# Shaping a minibinder against IalB

The target was invasion associated locus B (IalB) protein.

Target sequence: MFLRSTAIALSLALAGAGIASAQTRKSQPAAQAPQQQATPASTAPTRIQQFQAWGAYSYKSGANTVCYVLSVPTEKKPAGIDHGDNFFIVSQRPGQNISYEPQAMMGYTVKENSKIDVVIDNKTFVMFTKDKAGWVENAAQEPALVAAMKSGHAMTVNATSRKGTSTSYSYSLSGISAALKQVEGCK

The starting binder, 65 residues with three helices: QPDEEELVRAAEAWLDDPDDDPVDANSEEARMRRARRRSRKYSLATILDLIAIRMDRNSPWRRRQ

The predicted pose of the binder on its target:
């Protein structure tokens, strides 16, 4: 059972030895003034690095570390409607013996009992849904989905809204392998 | 410094929105939704990551297995 830690969100870095901010303007070597890093609250996710379309993040909860990579769509269909916020996550939770768990998140409630399809080149992976989220229906296929993401060229995520609107989201796979490698040592 | 309870409440409010189905982007409803999204104190990705990270594999929120 998770122990809740307080926390969250915002942005202050402490890594540099004595450098107060890492990404201030250019008035000096881009020690990025750590942008707005909130206090290093134990519950706030820390952005490790952006790898093209994919960001890598880590988060500590008690003695457990969770690492994940996240991207947003490059294209949303149909055009001319408000899709809300949509994204795709691959997480690793070694304290729970979970290697890589893909998740799709939609900006709206999906149709009850509908499936989300993740299509990578010529392969289709099916996700079951609840509320705004999807998870791979057959967990044994999670490694195959992740492998397809690392070797594939195009990823499309297809869903159905509660009222029956069919939607499609394109994701760039550029940077996914580097992002996953960054979080490989998650412990 | 965000209060964890505040973040959980914001995430639950996002999850519990019953009328979030896609609508015409030029509608008054879409304009109101975009204004609400712009006024959020925390990014939705941050809030949703925290929720997803805290739920275990067997939680009631996830039906798989």
């Amino acid at each position: 059972m998770f122990l809740r830690s307080t926390a969250i969100a915002l942005s202050l870095a402490l890594a540099g030895a004595g450098i107060a901010s890492a990404q201030t303007r250019k008035s000096q070597p881009a020690a990025q003034a750590p942008q707005q890093q909130a206090t290093p609250a134990s519950t706030a996710p820390t952005r490790i690095q952006q790898f093209q379309a994919w960001g890598a993040y880590s988060y500590k909860s008690g003695a457990n570390t969770v690492c994940y990579v996240l991207s947003v769509p490059t294209e949303k269909k149909p055009a001319g409607i408000d899709h809300g916020d949509n994204f795709f996550i691959v997480s690793q939770r070694p304290g729970q013996n979970i290697s890589y768990e893909p998740q799709a998140m939609m900006g709206y409630t999906v149709k009850e009992n509908s499936k989300i399809d993740v299509v990578i080149d010529n392969k289709t992976f099916v996700m079951f849904t609840k509320d705004k989220a999807g998870w791979v229906e057959n967990a044994a296929q999670e490694p195959a989905l992740v492998a397809a993401m690392k070797s594939g060229h195009a990823m499309t995520v297809n869903a159905t809204s509660r009222k029956g609107t069919s939607t499609s989201y394109s994701y760039s796979l550029s940077g996914i392998s580097a992002a996953l490698k960054q979080v490989e040592g998650c412990k | 410094q965000p209060d964890e309870e505040e973040l959980v409440r914001a995430a639950e409010a996002w999850l519990d929105d019953p009328d979030d189905d896609p609508v015409d982007a030029n509608s008054e409803e879409a304009r109101m939704r975009r204004a609400r999204r712009r006024s959020r104190k925390y990014s939705l990705a941050t809030i949703l990551d925290l929720i997803a990270i805290r739920m275990d594999r067997n939680s009631p929120w996830r039906r798989r297995q």

The site combined a strand surface, bearing target Y59, Y68, F87, R93 and W135, with loops around target D82, T109 and R162. Binder helix 3 lay across the strands, while the loop after helix 1 met the target loops.

All structures and outcomes here came from computation, and none was measured experimentally. Each variant was made from the best design so far, the incumbent, and its mutations were carried forward only if it replaced that design.

## Helix 3 and the loop after helix 1

The first variant changed L to V at position 7, which had no stable contact, and I to V at position 53, which rested against target Y59 and V66. The predicted consequence for complex formation was a loss. Neither valine held a contact, and the binder shifted. The shorter side chain at 53 probably fell short of the strands.

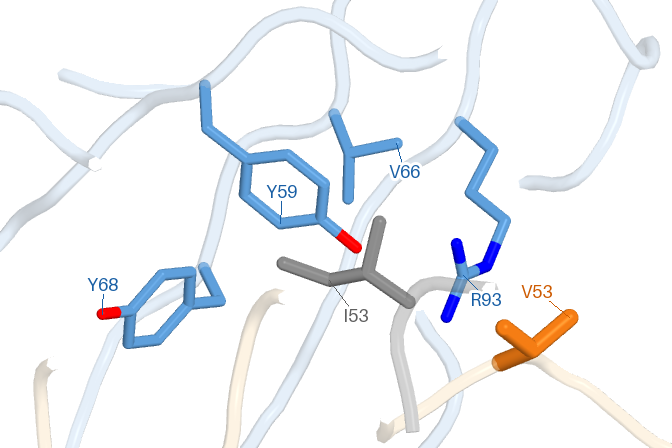
I to V at position 53 near target Y59 and V66, with the old side chain gray, the new one orange and target residues blue. In every panel, a dashed line is a polar contact in that particular model; a bond that most other predictions lack is treated as absent in the text.

Next came D to K at position 20 and T to I at 46. Binder D20 had touched target Y108, hydrogen-bonded to T109 and formed a salt bridge with K132; binder T46 had grazed target P45. Predicted binding was down against the incumbent. In a shifted pose, binder I46 leaned on target P45, but the new lysine sat near target K132, suggesting that attraction had become repulsion.

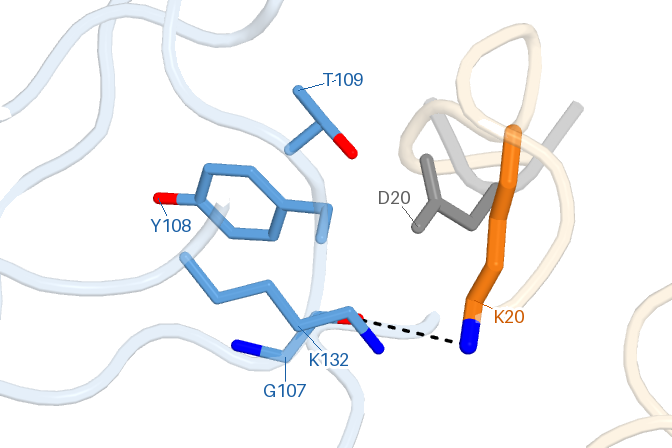
D to K at position 20, with target Y108, T109 and K132.

The same aspartate was involved in D to N at position 20, paired with L to V at 48, a contact of target F87. Modelled binding went up, and this variant became the incumbent. The pose shifted, with binder N20 keeping the target Y108 and T109 contacts and binder V48 reaching target Y68 as well as F87. The salt bridge therefore seemed dispensable, although either mutation could have supplied the gain.

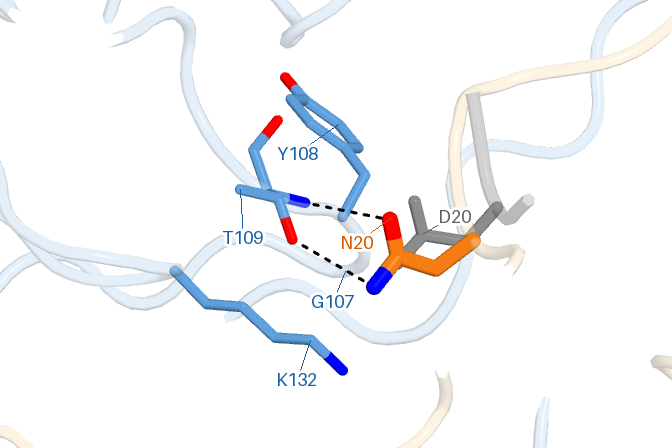
D to N at position 20, with target Y108, T109 and K132.

D to Q at position 24 and R to Q at 34 altered two residues that brushed target D82, the former also G80 and I81. The computed result was a loss. Both glutamines made the same faint contacts, leaving the decline unexplained.

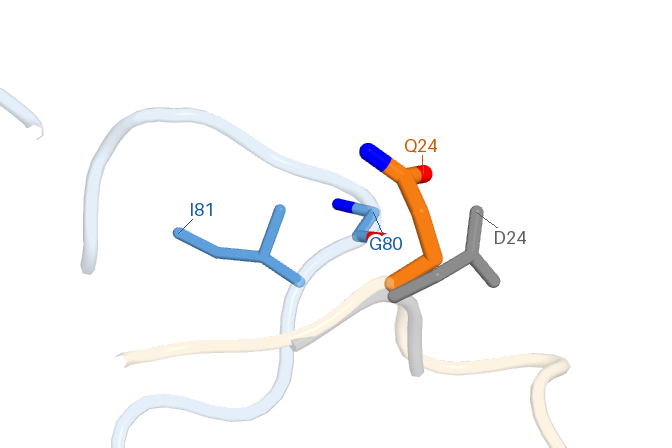
D to Q at position 24, beside target G80 and I81.

D to S at position 21 accompanied R to V at 38, which had no regular partner. Binder D21 had hydrogen-bonded to target S161 and the backbone of R162 and K163. Predicted binding fell below the incumbent's. Serine bonded to target S161 and T165 but missed that backbone, and binder N20 lost its bond to the target T109 backbone. A carboxylate probably suited this loop because it can accept several hydrogen bonds at once.

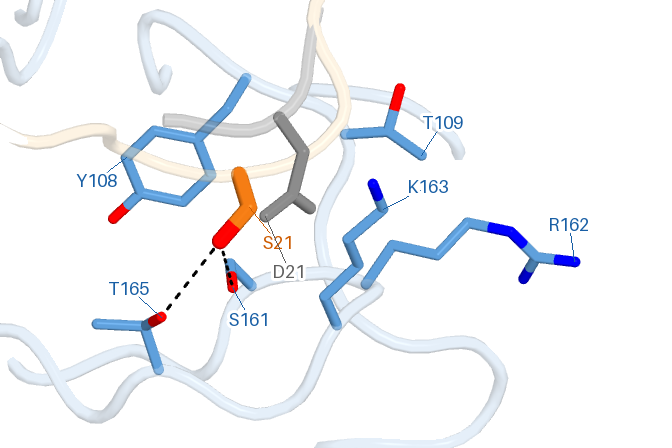
D to S at position 21, with target S161, R162, K163 and T165.

Another variant combined L to V at position 15, A to F at 25 and R to V at 38. Binder L15 had skimmed target K132, while binder A25 nestled against target G80 and I81, sharing a backbone hydrogen bond with the glycine. Expected binding dropped steeply. The binder could not be placed reliably, so crowding by phenylalanine remained only a plausible explanation.

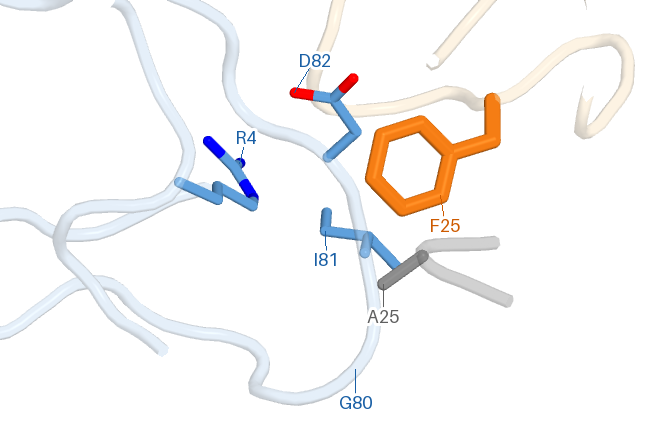
A to F at position 25, laid onto the earlier pose beside target G80, I81 and D82.

V to L at position 23, R to D at 37 and D to A at 49 came together. Target D82 had bonded to the binder's V23 backbone and paired with its R37; binder D49 had touched target Y59 and Y68 and paired with R93. The predicted consequence was a large loss. No dependable arrangement emerged. Removing both salt bridges while placing an acid near target D82 may have been responsible.

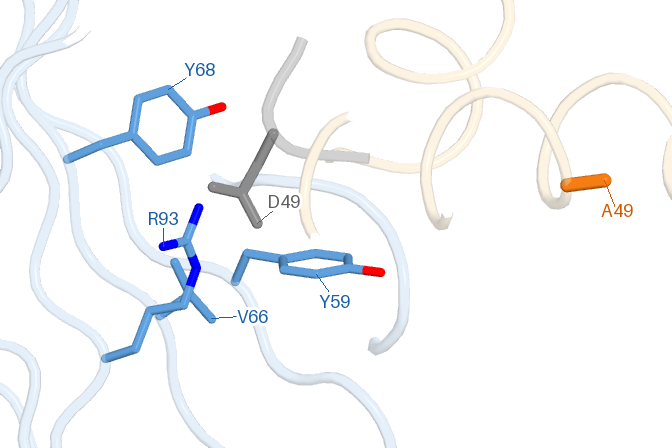
D to A at position 49, laid onto the earlier pose near target Y59, Y68 and R93.

## Helix 1 and the flanks of the site

W to Y at position 14 was joined by L to Y at 50. Binder W14 had contacted target F87 and K132, and binder L50 had met target Y59. Computed binding was up, making this the incumbent. Binder Y14 retained target K132 and hydrogen-bonded to the M106 backbone, while binder Y50 spanned target P45 and Y59. Binder P2 and D19 also gained target A44 and R162, respectively. Both the hydroxyl at 14 and the broader ring at 50 may have helped.

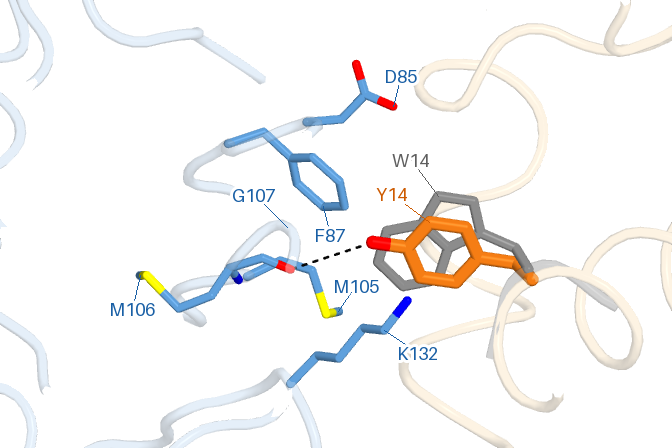
W to Y at position 14, with target F87, M106 and K132.

T to Q at position 46 and V to M at 48 followed. The threonine had lightly touched target P45 and Y68, and the valine had fitted against Y68, F87 and I89. Modelled binding went down. Glutamine found no lasting partner, and methionine traded target Y68 and I89 for L70. A compact, branched side chain probably fitted position 48 better.

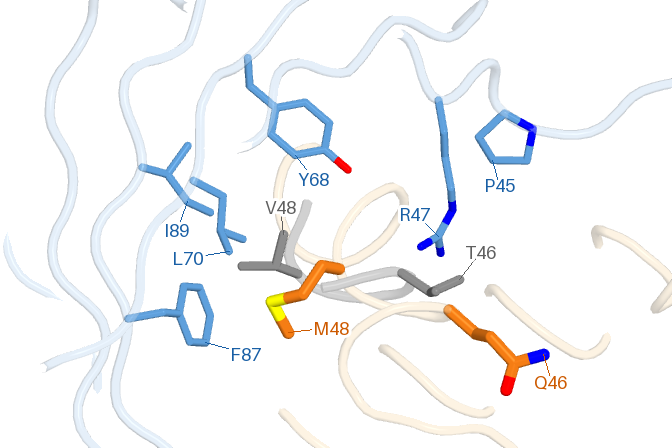
V to M at position 48 and T to Q at 46, with target P45, Y68, L70, F87 and I89.

E to L at position 4 and D to F at 21 replaced residues that hydrogen-bonded to target S42 and S61 and to the target S161 loop, respectively. For complex formation, the prediction was a large loss. No trustworthy pose was found, but neither new side chain could have supplied those hydrogen bonds.

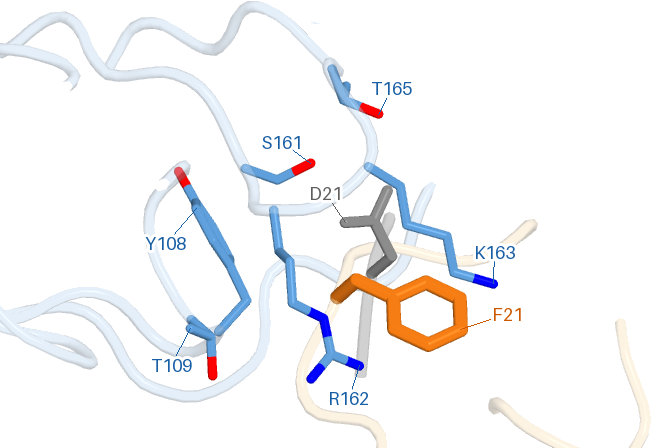
D to F at position 21, with target S161, R162 and K163.

T to L at position 46, at the fringe of target P45 and Y68, came with D to P at 49, which engaged target Y59, Y68, S91 and R93. Predicted binding was about level with the incumbent, which stayed. The binder shifted, leucine grazed target P45, and proline settled against P45, Y59 and Y68. Nonpolar contact may have offset the lost hydrogen bonds and salt bridge.

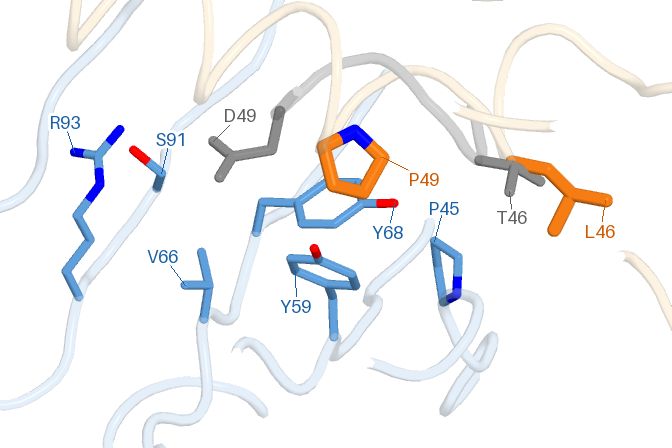
D to P at position 49 and T to L at 46, with target P45, Y59, Y68 and R93.

The next mutations were E to T at position 4, V to T at 23 and M to W at 55. The glutamate had bonded to target S42 and S61, the valine backbone to D82, and the methionine had touched D131, A133 and W135. Expected binding fell sharply. The backbone bond survived, but binder T4 moved to target P40 and binder W55 retained only target W135. Binder Y14 and N20 also lost some packing as the pose shifted, perhaps to accommodate the bulky ring.

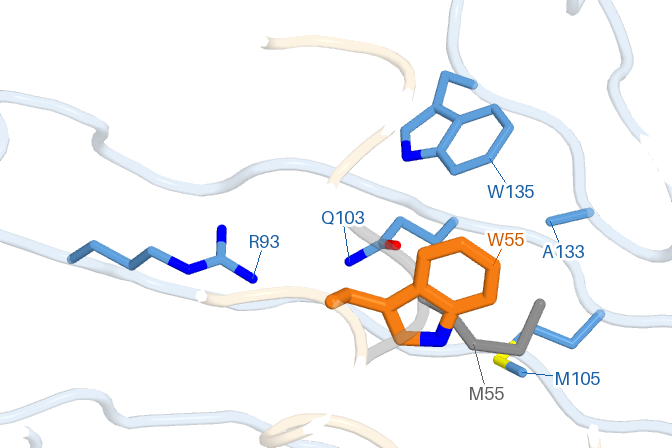
M to W at position 55 near target A133 and W135, with the old binder laid onto the new pose.

A to T at position 25, against target G80 and I81, was paired with L to A at 44, against target D85 and F87. The computed consequence was a loss. Both positions kept their partners, while contacts elsewhere rearranged, including binder A30 leaving target D82. Alanine may have covered the target's F87 ring less fully, but the contacts gave no clear cause.

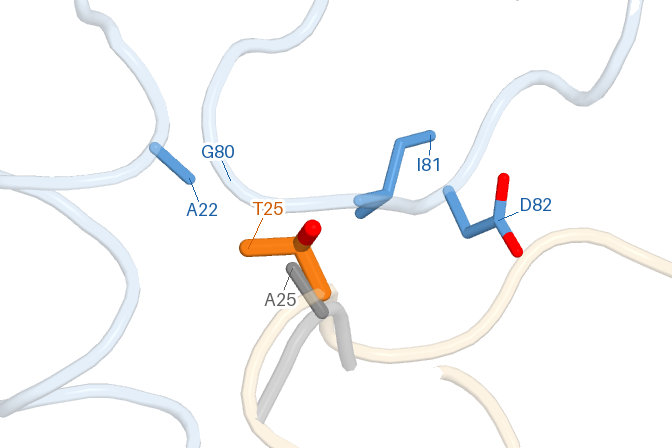
A to T at position 25 near target G80 and I81, with the old binder laid onto the new pose.

## Helix 3 and the tail along the strands

P to K at position 18, D to P at 24 and D to E at 56 were tried together. Of the old residues, only binder D24 had even a light, persistent contact, with target G80 to D82. Predicted binding rose, and this variant took over as incumbent. Lysine brushed target R162 and proline remained peripheral. Binder E56 formed a salt bridge with target R93 and touched W135. Its extra reach plausibly helped, despite the nearby negative charge of target E101 and the loss of binder D19's bridge to target R162.

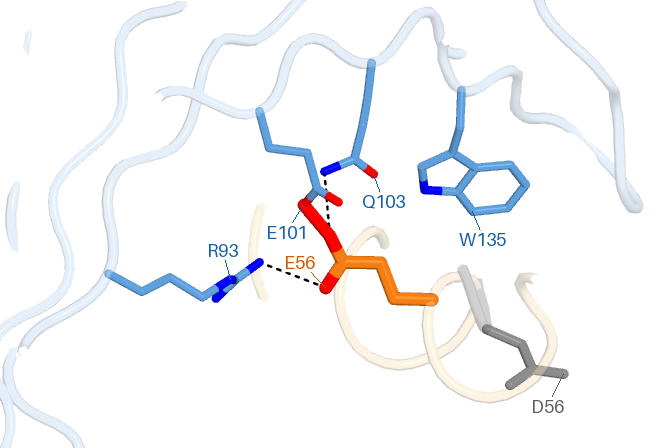
D to E at position 56 near target R93, E101 and W135, with the old binder laid onto the new pose.

A to W at position 52 enlarged a residue that just reached target Q103 and M105, while R to P at 62 changed one then without a stable partner. Modelled binding went down a long way. Tryptophan met target R93, Q103 and W135, and proline stayed free. The pose shifted, separating binder D49 from target Y68 and binder E56 from target W135. The ring may have displaced its neighbours, or proline may have distorted the tail.

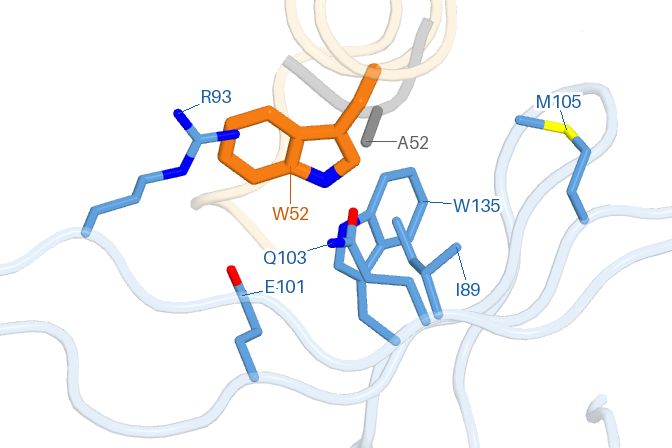
A to W at position 52, with target R93, Q103, M105 and W135.

T to L at position 46, now resting on target P45, returned with P to L at 60, which lacked a regular contact. The predicted effect on the complex was a loss. Binder L46 added target A44 and binder L60 remained free, but binder E4 and E56 lost target S61 and W135, respectively. Those distant losses may have outweighed the local addition.

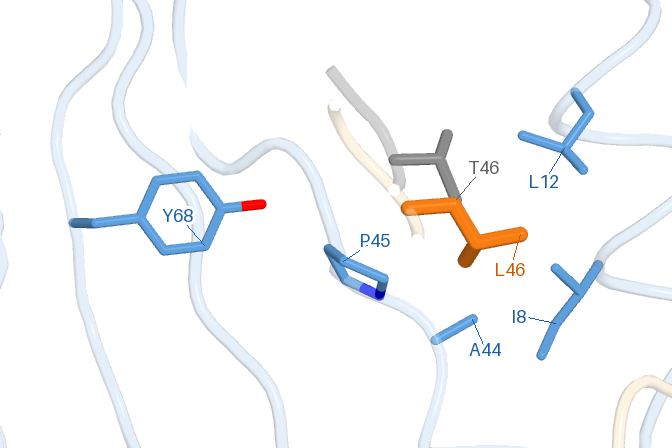
T to L at position 46, with target A44, P45 and Y68.

D to P at position 49 was then combined with A to W at 52. The aspartate had engaged target Y59, Y68, S91 and R93, and the alanine had skimmed Q103 and M105. Computed binding was up against the incumbent, and both mutations were kept. Proline lay against target P45, Y59 and Y68. Tryptophan now covered target V66, Y68, I89, S91 and R93 and hydrogen-bonded to Q103. Removing the aspartate may have freed this surface for the ring, although the earlier tryptophan variant also differed at position 62.

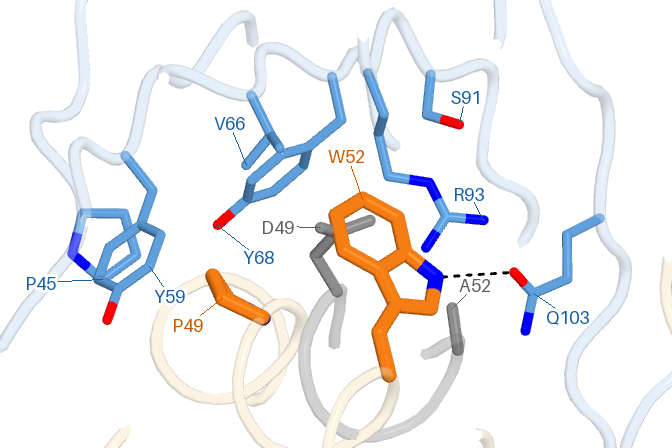
D to P at position 49 and A to W at 52, with target Y59, Y68, S91, R93 and Q103.

P to L at position 60 and W to Y at 61 changed tail residues that had no lasting contacts in the incumbent. Predicted binding stayed about the same, and neither mutation was retained. Leucine reached target K130 while tyrosine remained free, suggesting that this extra contact counted for little.

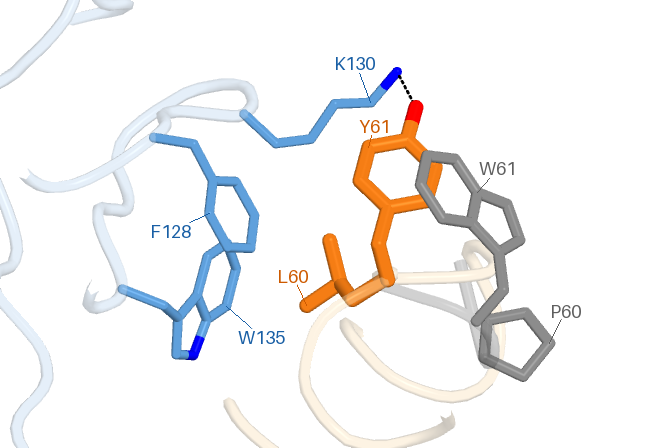
W to Y at position 61 and P to L at 60, with target F128, K130 and W135.

## The whole interface

The best design was the variant that introduced P49 and W52 together, and its predicted binding was far better than the start's. It also inherited Y14, K18, N20, P24, V48, Y50 and E56.

Its sequence: QPDEEELVRAAEAYLDDKDNDPVPANSEEARMRRARRRSRKYSLATIVPYIWIRMERNSPWRRRQ

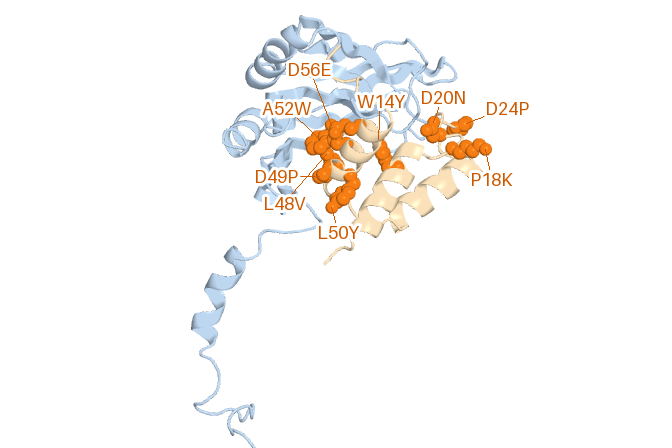
The final complex, with the target pale blue, the binder pale orange and side chains that differ from the start as orange spheres.

At the target's loops, the predictions favored short polar side chains and close backbone contact: neutral asparagine at binder position 20 for target T109, aspartate at 21 for target S161 to K163, and a small alanine at 25 beside target G80. Tyrosine at 14 offered both a ring and a hydrogen-bonding hydroxyl, while binder R37 and R40 complemented acidic target D82 and D85.

On the strands, they favored a fitted, largely nonpolar face of helix 3: leucine at 44, compact valine at 48, tyrosine at 50, and proline at 49 together with tryptophan at 52. Glutamate at 56 was long enough to pair with target R93.

The predictions argued against a positive charge at binder position 20, replacing the aspartate at 21, an acid at 37, extra bulk at 25 or 55, methionine at 48, and shortening 44 or 53. Because mutations always came in groups, each single-position preference remained an inference, and one that could depend on the neighbouring residues.